Substitutions in a nanobody designed against a UPF0231 family protein

The target is a UPF0231 family protein from Oceanospirillaceae, or possibly one domain of it. The site centers on target residues 53 to 60, which pass from a loop into a strand, and takes in nearby L65, R67 and the region around L81. The binder is a 125-residue nanobody, and both chains are numbered sequentially. All structures and binding effects are computed, not measured, and may be mistaken.

Target sequence: MDYRFFYNERQLPCARLSMDHEAFGLWLTDELGADTEQLSRLLQAITSLEQGQQTDFQWQGRDFLLRLTRDDAEVIALVLLQDHSLEELEGEDLEFYDAESFAACGLDDFKELLSEWQEFLLD

Starting nanobody: EVQLQASGGGFVQPGGSLRLSCAASGYNLSFFSMGWFRQAPGKEREFVSAISFTSDGTTYYADSVKGRFTISRDNSKNTVYLQMNSLRAEDTATYYCAPVIIVAPGITPDNVQYWGQGTQVTVSS

Computed backbone of the complex, before any changes:
Amino acid sequence: MDYRFFYNERQLPCARLSMDHEAFGLWLTDELGADTEQLSRLLQAITSLEQGQQTDFQWQGRDFLLRLTRDDAEVIALVLLQDHSLEELEGEDLEFYDAESFAACGLDDFKELLSEWQEFLLD
Amino acid sequence: EVQLQASGGGFVQPGGSLRLSCAASGYNLSFFSMGWFRQAPGKEREFVSAISFTSDGTTYYADSVKGRFTISRDNSKNTVYLQMNSLRAEDTATYYCAPVIIVAPGITPDNVQYWGQGTQVTVSS
Repeated sequence: MDYRFFYNERQLPCARLSMDHEAFGLWLTDELGADTEQLSRLLQAITSLEQGQQTDFQWQGRDFLLRLTRDDAEVIALVLLQDHSLEELEGEDLEFYDAESFAACGLDDFKELLSEWQEFLLD
Repeated sequence: EVQLQASGGGFVQPGGSLRLSCAASGYNLSFFSMGWFRQAPGKEREFVSAISFTSDGTTYYADSVKGRFTISRDNSKNTVYLQMNSLRAEDTATYYCAPVIIVAPGITPDNVQYWGQGTQVTVSS
């Protein structure tokens, strides 16, 4: 995954990802942020998934649902889970909407992303 | 914001059966791992059963209800069920449904982000 971490004008940590992973950047920036306690809980959940101690993990934030399995990580905009939202946007189904509303990757790649975010926050 | 409603509670004799329902308005529950919890007066809320969001739909049960309770879901009705058989006096409680984090060796109420209204189950002694 291609990503850039930086601090904005208000000294808040931000993430920008590309190549159909933009929703992970939004989720890192707006949902997880600098919450190192939640970050530690996520990394522990990933370890439990890798060891087979756990079959899934989910975390509902303000605007996104995070879903993890042993194999995959997904970030899903909550608006997509409503009965009629995507159908109303079908005629304007641009790549940008999909990329900011949904992202998926392997669990290993997501673990690496969170580890790099953790290192960024410590710097 | 998922709004969850547990229903189907009532009064039942020991050895009887009840089926609880958990429905949501505005959201598709098939995206969530869902669980049932219960709380008796003066006790802490405890885990009862859960069903995973994965396609296999793996189910989990507290030891106290294994073999008597069955969790299921019907995605066409956007509903999760708890079939409770062989009910006992100690099953008397308010029952709640909620999205859950499934963590071995157990699922705990501490990771539930919000609680909806519960449904009362009373098993007469």

At the start, the binder's CDR1 lies against target L65, L78 and L81, its CDR2 against target D56, R67 and T69, and its CDR3 along target residues 53 to 60. Each candidate is compared with the parent, the best design up to that point. Substitutions are always in the binder.

1. S33->N. In CDR1, S33 hydrogen-bonds to target D56 and, through its backbone, to target Q58. The candidate scores below the parent. It cannot be placed on the target with confidence, so the cause is uncertain, though the larger amide may fit poorly in the space serine occupies.

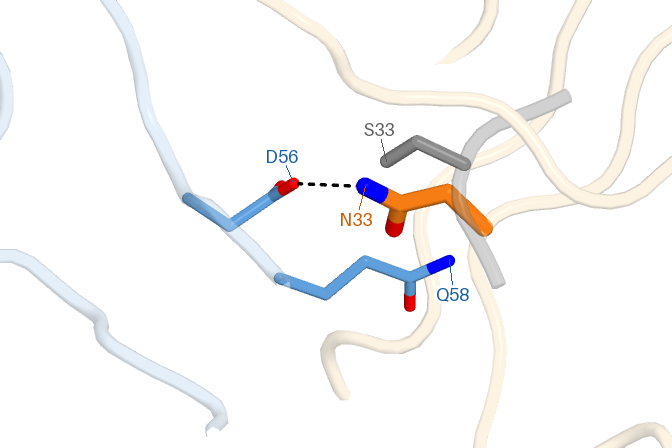
S33->N near target D56 and Q58, with the old side chain in gray, the new one in orange and target residues in blue. Here and below, any dashes link polar atoms that lie close in one sampled model; a bond that most other predictions lack is treated as absent in the text.

2. V100->Q + I102->G. In CDR3, V100 only grazes target Q58, while I102 rests on target D56 and makes a backbone hydrogen bond to Q54. The pair scores far above the parent and replaces it. Q100 forms a backbone hydrogen bond to target Q58, G102 makes little contact, and binder G26, N28 and N78 gain hydrogen bonds to target D83. Removing two branched hydrophobic side chains may help the loop settle on this polar surface, but their separate contributions are unresolved here.

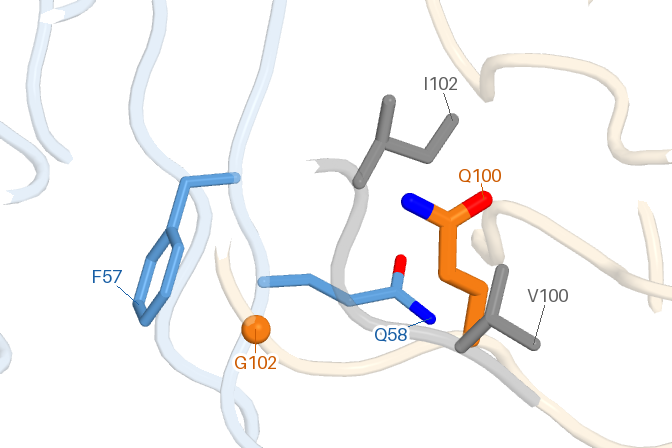
V100->Q + I102->G near target F57 and Q58, with the old binder laid onto the new pose.

3. I101->G. In the current parent, I101 just brushes target Q58. The candidate scores above the parent and is carried forward. G101 lies lightly against target T55 and D56, while binder N28 and N78 lose their bonds to target D83 and binder A104 leaves target Q54. The contacts do not explain the gain; glycine may permit a more favorable loop shape.

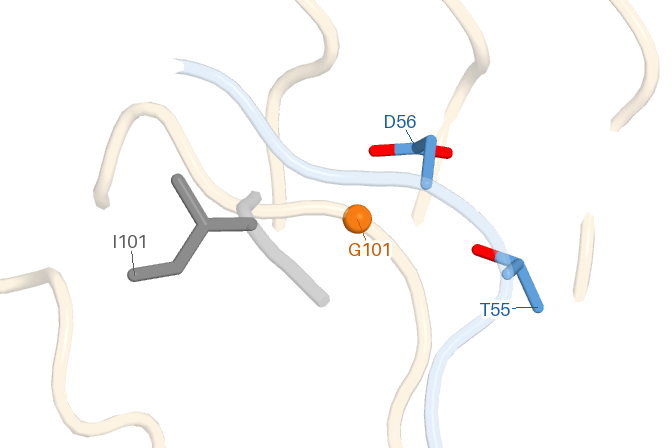
I101->G near target T55 and D56, with the old binder laid onto the new pose.

4. P99->L. At the base of CDR3, P99 makes a backbone hydrogen bond to target Q58. With leucine, the design scores far below the parent. The binder moves, and L99 has no lasting contact with the target. The proline ring probably holds the backbone in position for that bond.

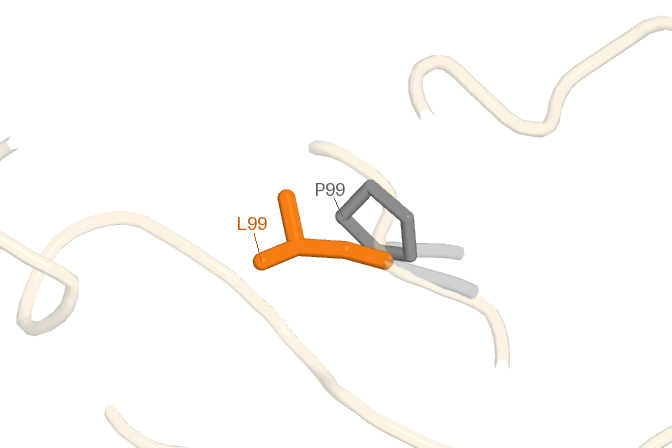
P99->L, with the old binder laid onto the new pose and no target residue close enough to be drawn.

5. F53->Y + N111->Y. F53 in CDR2 sits against target D56, R67 and T69, and N111 in CDR3 touches target F57 and hydrogen-bonds to the Q58 backbone. This candidate scores below the parent. Y53 retains only target R67, while Y111 meets target R41 and F57 without the hydrogen bond. Either loss could be responsible.

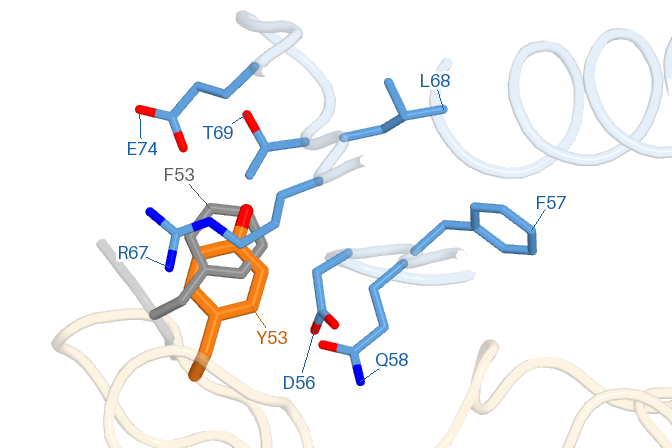
F53->Y, with target residues including D56, R67 and T69.

6. Q100->V + G102->I. Q100 now lightly touches target Q54, D56 and Q58, and the G102 backbone hydrogen-bonds to target T55. Restoring the two starting residues scores below the parent. V100 makes a backbone hydrogen bond to target Q58, and I102 lies against Q54 and F57 with no bond to T55. The earlier pair of substitutions thus still appears useful alongside G101.

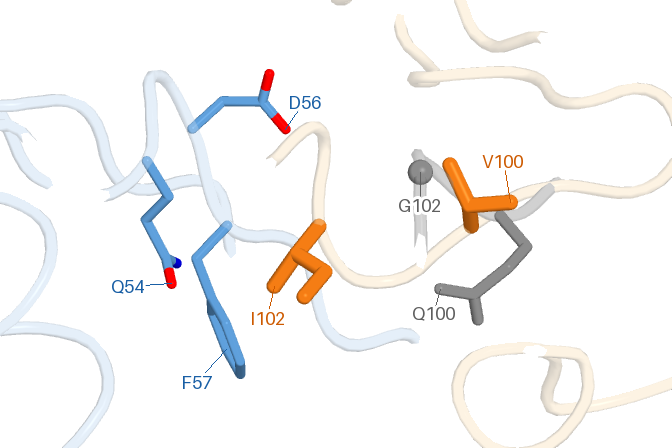
Q100->V + G102->I near target Q54, D56 and F57, with the old binder laid onto the new pose.

7. F32->Y + S33->N. In CDR1, F32 nestles among target Q58, L65 and L81, and S33 hydrogen-bonds to target D56 and Q58. The result scores far below the parent. Yet these contacts all persist, and Y32 adds a hydrogen bond to target Q60, so the contacts give no explanation. Asparagine at 33 is already unfavorable alone, which leaves the effect of the tyrosine unknown.

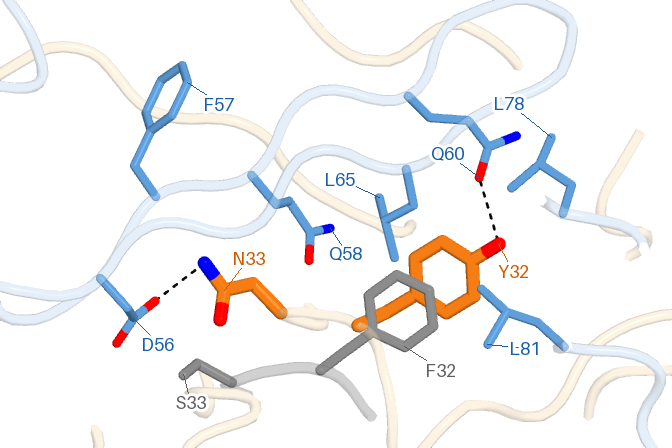
F32->Y + S33->N, with target residues including D56, Q58, Q60, L65 and L81.

8. F32->S. The ring of F32 covers target L65 and L81 and adjoins Q58. Serine here scores far below the parent. S32 hydrogen-bonds to target Q58 but reaches neither leucine, the binder shifts, and binder S33 loses its bond to target D56. A small polar group probably cannot make up for the loss of hydrophobic burial.

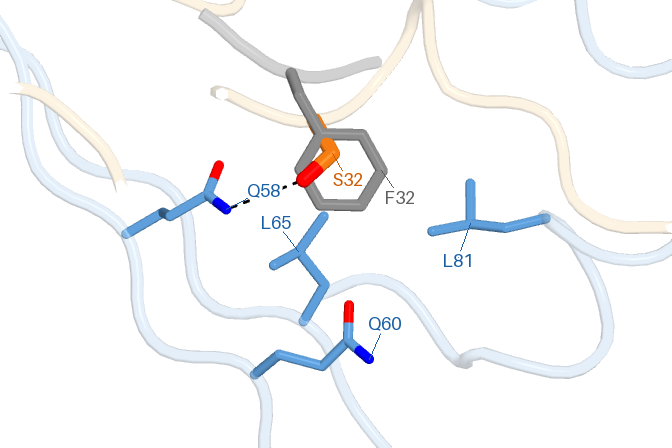
F32->S near target Q58, Q60, L65 and L81.

9. F31->K + G101->S. F31 in CDR1 leans on target L81 and makes a backbone hydrogen bond to R67, while G101 skims target T55 and D56. Together the substitutions score below the parent. K31 keeps both contacts and adds a salt bridge to target E90, and S101 touches target W59. The new contacts do not account for the decline, although serine might restrict a loop shape that glycine allows.

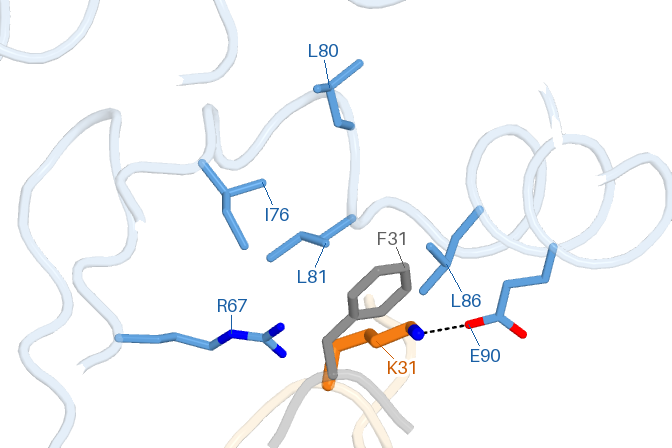
F31->K, with target residues including R67, L81 and E90.

10. P99->A + N111->H. Both CDR3 residues hydrogen-bond to target Q58, and N111 also touches target F57. The candidate scores far below the parent. No reliable pose emerges, so its contacts cannot be read. The result is consistent with a need for proline at 99, but the histidine may contribute too.

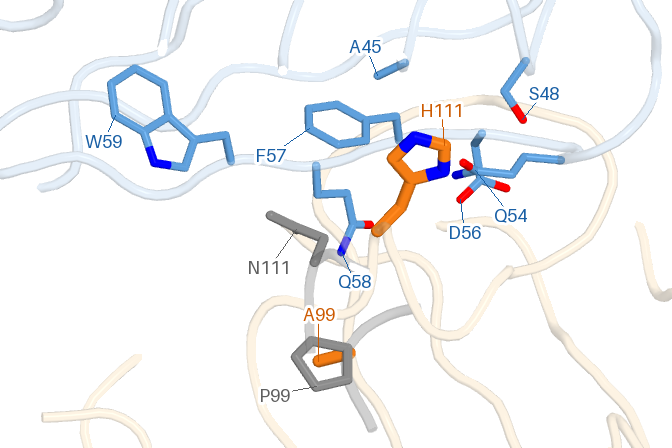
P99->A + N111->H on the earlier design's pose, with target residues including F57, Q58 and W59.

11. F31->G + G102->Y. F31 contacts target L81 with its ring and R67 with its backbone, and G102 makes backbone hydrogen bonds to target T55. This pair scores above the parent and becomes the new one. G31 keeps the bond to target R67, while Y102 lies against target Q54 and bonds to it through its backbone. In a shifted pose, binder F32 trades target Q58 for L78, binder Y60 gains target Q54 and D56, and binder S33 loses target D56. A flat ring may suit the amide of target Q54, though the two substitutions are not separated here.

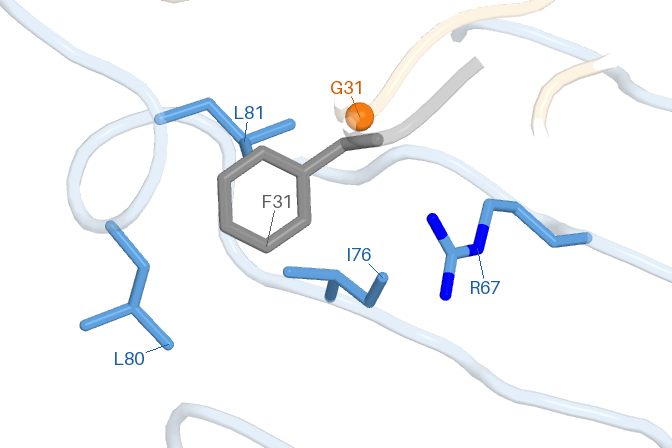
F31->G near target R67, I76, L80 and L81.

12. S52->E. In CDR2, S52 sits against target D56 and hydrogen-bonds to it. Glutamate scores far below the parent. E52 finds no stable partner, the binder is displaced, and binder F53 loses target D56 and Q58. A longer, negatively charged side chain is probably both crowded and repelled by the aspartate.

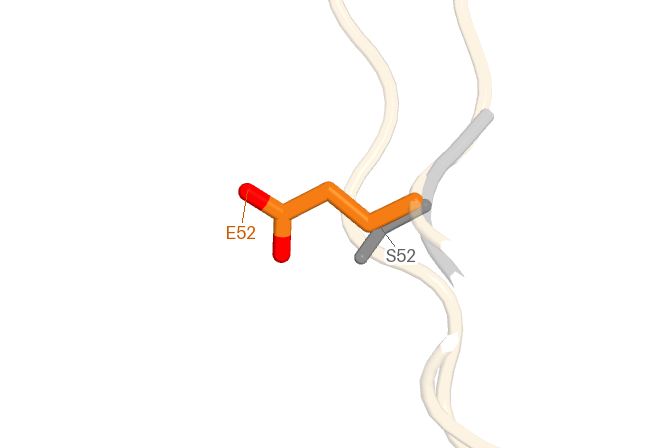
S52->E, with the old binder laid onto the new pose and no target residue near enough to be drawn.

13. Y27->Q + F32->E. In CDR1, Y27 rests on target L81 and Q82, and F32 on target L65, L78 and L81. The design scores far below the parent. The pose changes: Q27 hydrogen-bonds to target Q60, E32 touches only Q58 and L65, and binder N28 loses its backbone bond to target L81. Polar replacements for both rings probably leave the leucine patch poorly covered.

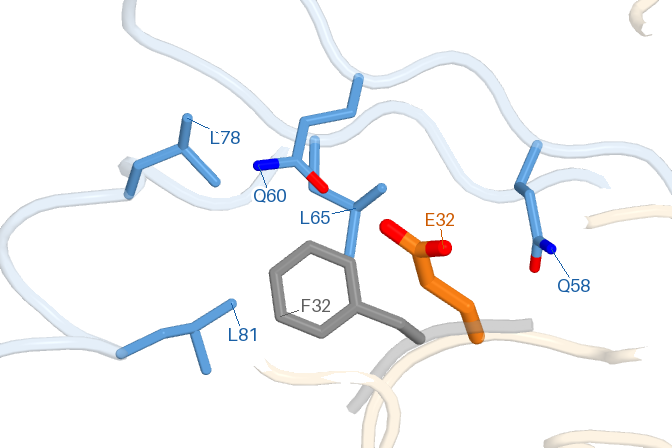
F32->E near target Q58, Q60, L65, L78 and L81.

14. Y102->G + D110->R. In CDR3, Y102 lies on target Q54 and makes a backbone hydrogen bond to it, while D110 has only marginal contact with target Q38, Q58 and W59. The candidate scores below the parent. G102 returns to bonding with target T55, R110 hydrogen-bonds to target Q44, and a shift in pose breaks the bond between binder S52 and target D56. Losing the ring is a plausible cause, but the charge reversal could also matter.

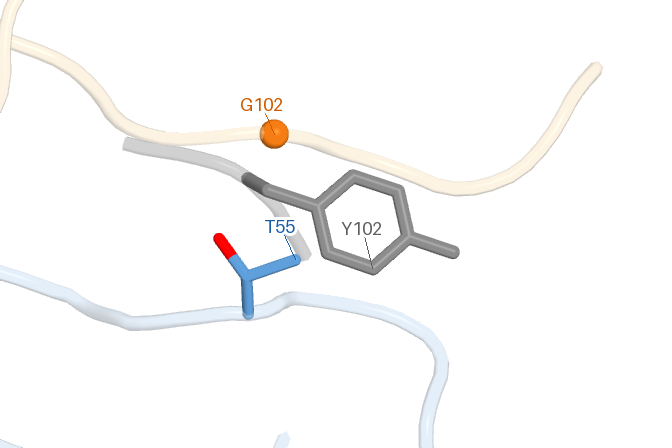
Y102->G near target T55, with the old binder laid onto the new pose.

15. T108->E. T108 in CDR3 is only just in reach of target R41. The candidate scores about level with the parent and is not kept. E108 makes a backbone hydrogen bond to target R41, but no salt bridge appears, suggesting that the added charge does little at this edge of the interface.

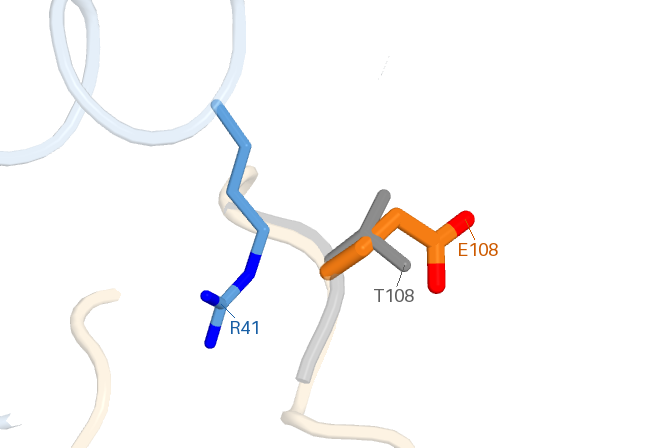
T108->E beside target R41.

16. S30->G + I107->R. S30 in CDR1 grazes target L86, and I107 in CDR3 rests on target Q44 and A45 in a helix. These substitutions score far below the parent. G30 still grazes target L86, whereas R107 leaves the helix for target Q53 and Q54, and binder S52 loses its bond to target D56. Loss of the compact hydrophobic contact at 107 is a likely cause, though extra flexibility at 30 cannot be excluded.

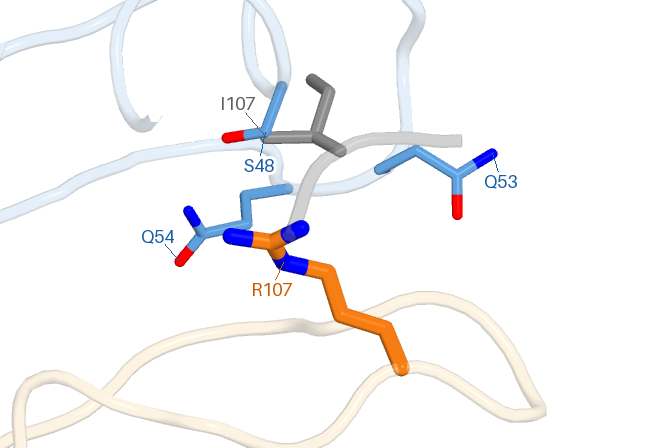
I107->R near target S48, Q53 and Q54, with the old binder laid onto the new pose.

17. G31->F. G31 contacts the target through a backbone hydrogen bond to R67. Restoring phenylalanine scores about the same as the parent, which is retained. F31 keeps that bond and touches target L81 again. The ring therefore seems dispensable, which points to Y102 as the main source of the gain in candidate 11.

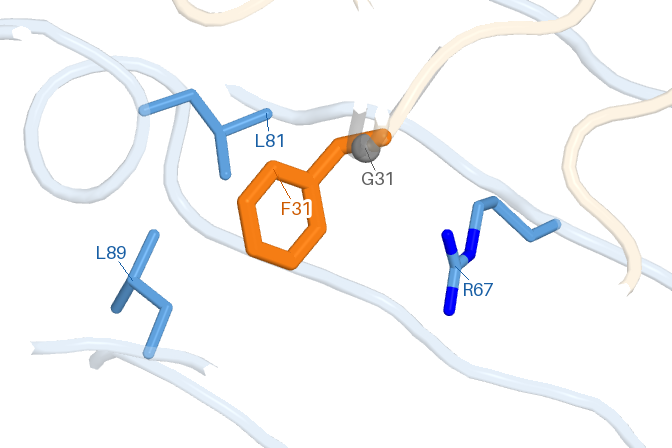
G31->F near target R67, L81 and L89.

18. Q100->V. Q100 makes only faint contact with target Q58. Valine scores far below the parent. V100 and G101 both gain backbone hydrogen bonds to target Q58, but binder F32 loses target L78, and binder Y60 loses target Q54 and its bond to the T55 backbone. Glutamine evidently matters in its own right, perhaps by shaping CDR3 so that other residues meet the target well.

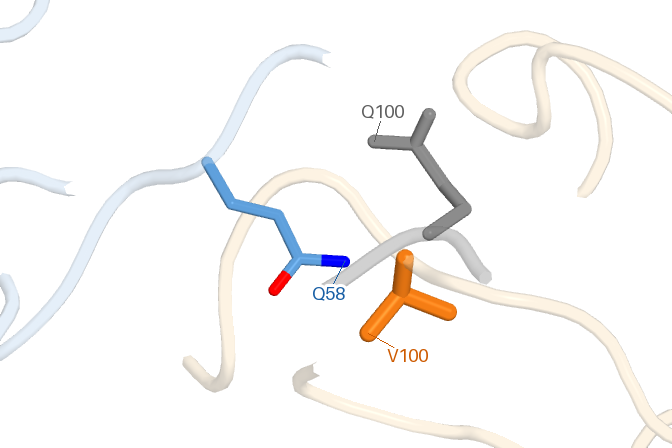
Q100->V beside target Q58.

The best design is candidate 11, which carries F31->G + V100->Q + I101->G + I102->Y relative to the start. It scores far above the starting nanobody, and its interface is predicted with confidence.

Final nanobody: EVQLQASGGGFVQPGGSLRLSCAASGYNLSGFSMGWFRQAPGKEREFVSAISFTSDGTTYYADSVKGRFTISRDNSKNTVYLQMNSLRAEDTATYYCAPQGYVAPGITPDNVQYWGQGTQVTVSS

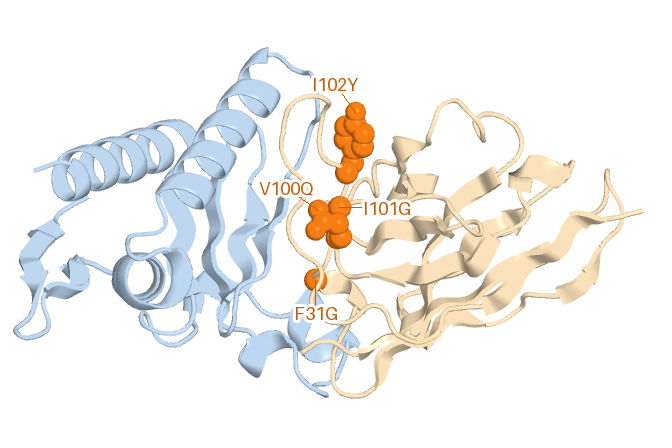
The final complex, with the target in pale blue, the binder in pale orange and side chains that differ from the start as orange spheres.

The predictions favor a binder that covers the target's leucines with rings and meets its polar strand with hydrogen bonds. In CDR1, F32 covers target L65, L78 and L81, with Y27 alongside, while the backbones of G26, N28 and G31 bond to target D83, L81 and R67. Position 31 accepts either glycine or phenylalanine. Small serines are preferred at 33, beside target Q58, and at 52, beside target D56, with binder F53 and Y60 completing that part of the interface. In CDR3, the favored run is P99, Q100, G101 and Y102, the last lying on target Q54, with hydrophobic I107 against target Q44 and A45.

The predictions argue against small polar or charged residues at 32, asparagine at 33, an acidic residue at 52, replacement of P99, and a return to valine at 100 or isoleucine at 101. Changes at 27, 53, 107 and 111 fare poorly only as parts of pairs, so that evidence is weaker. An added hydrogen bond or salt bridge is not by itself a sign of better predicted binding.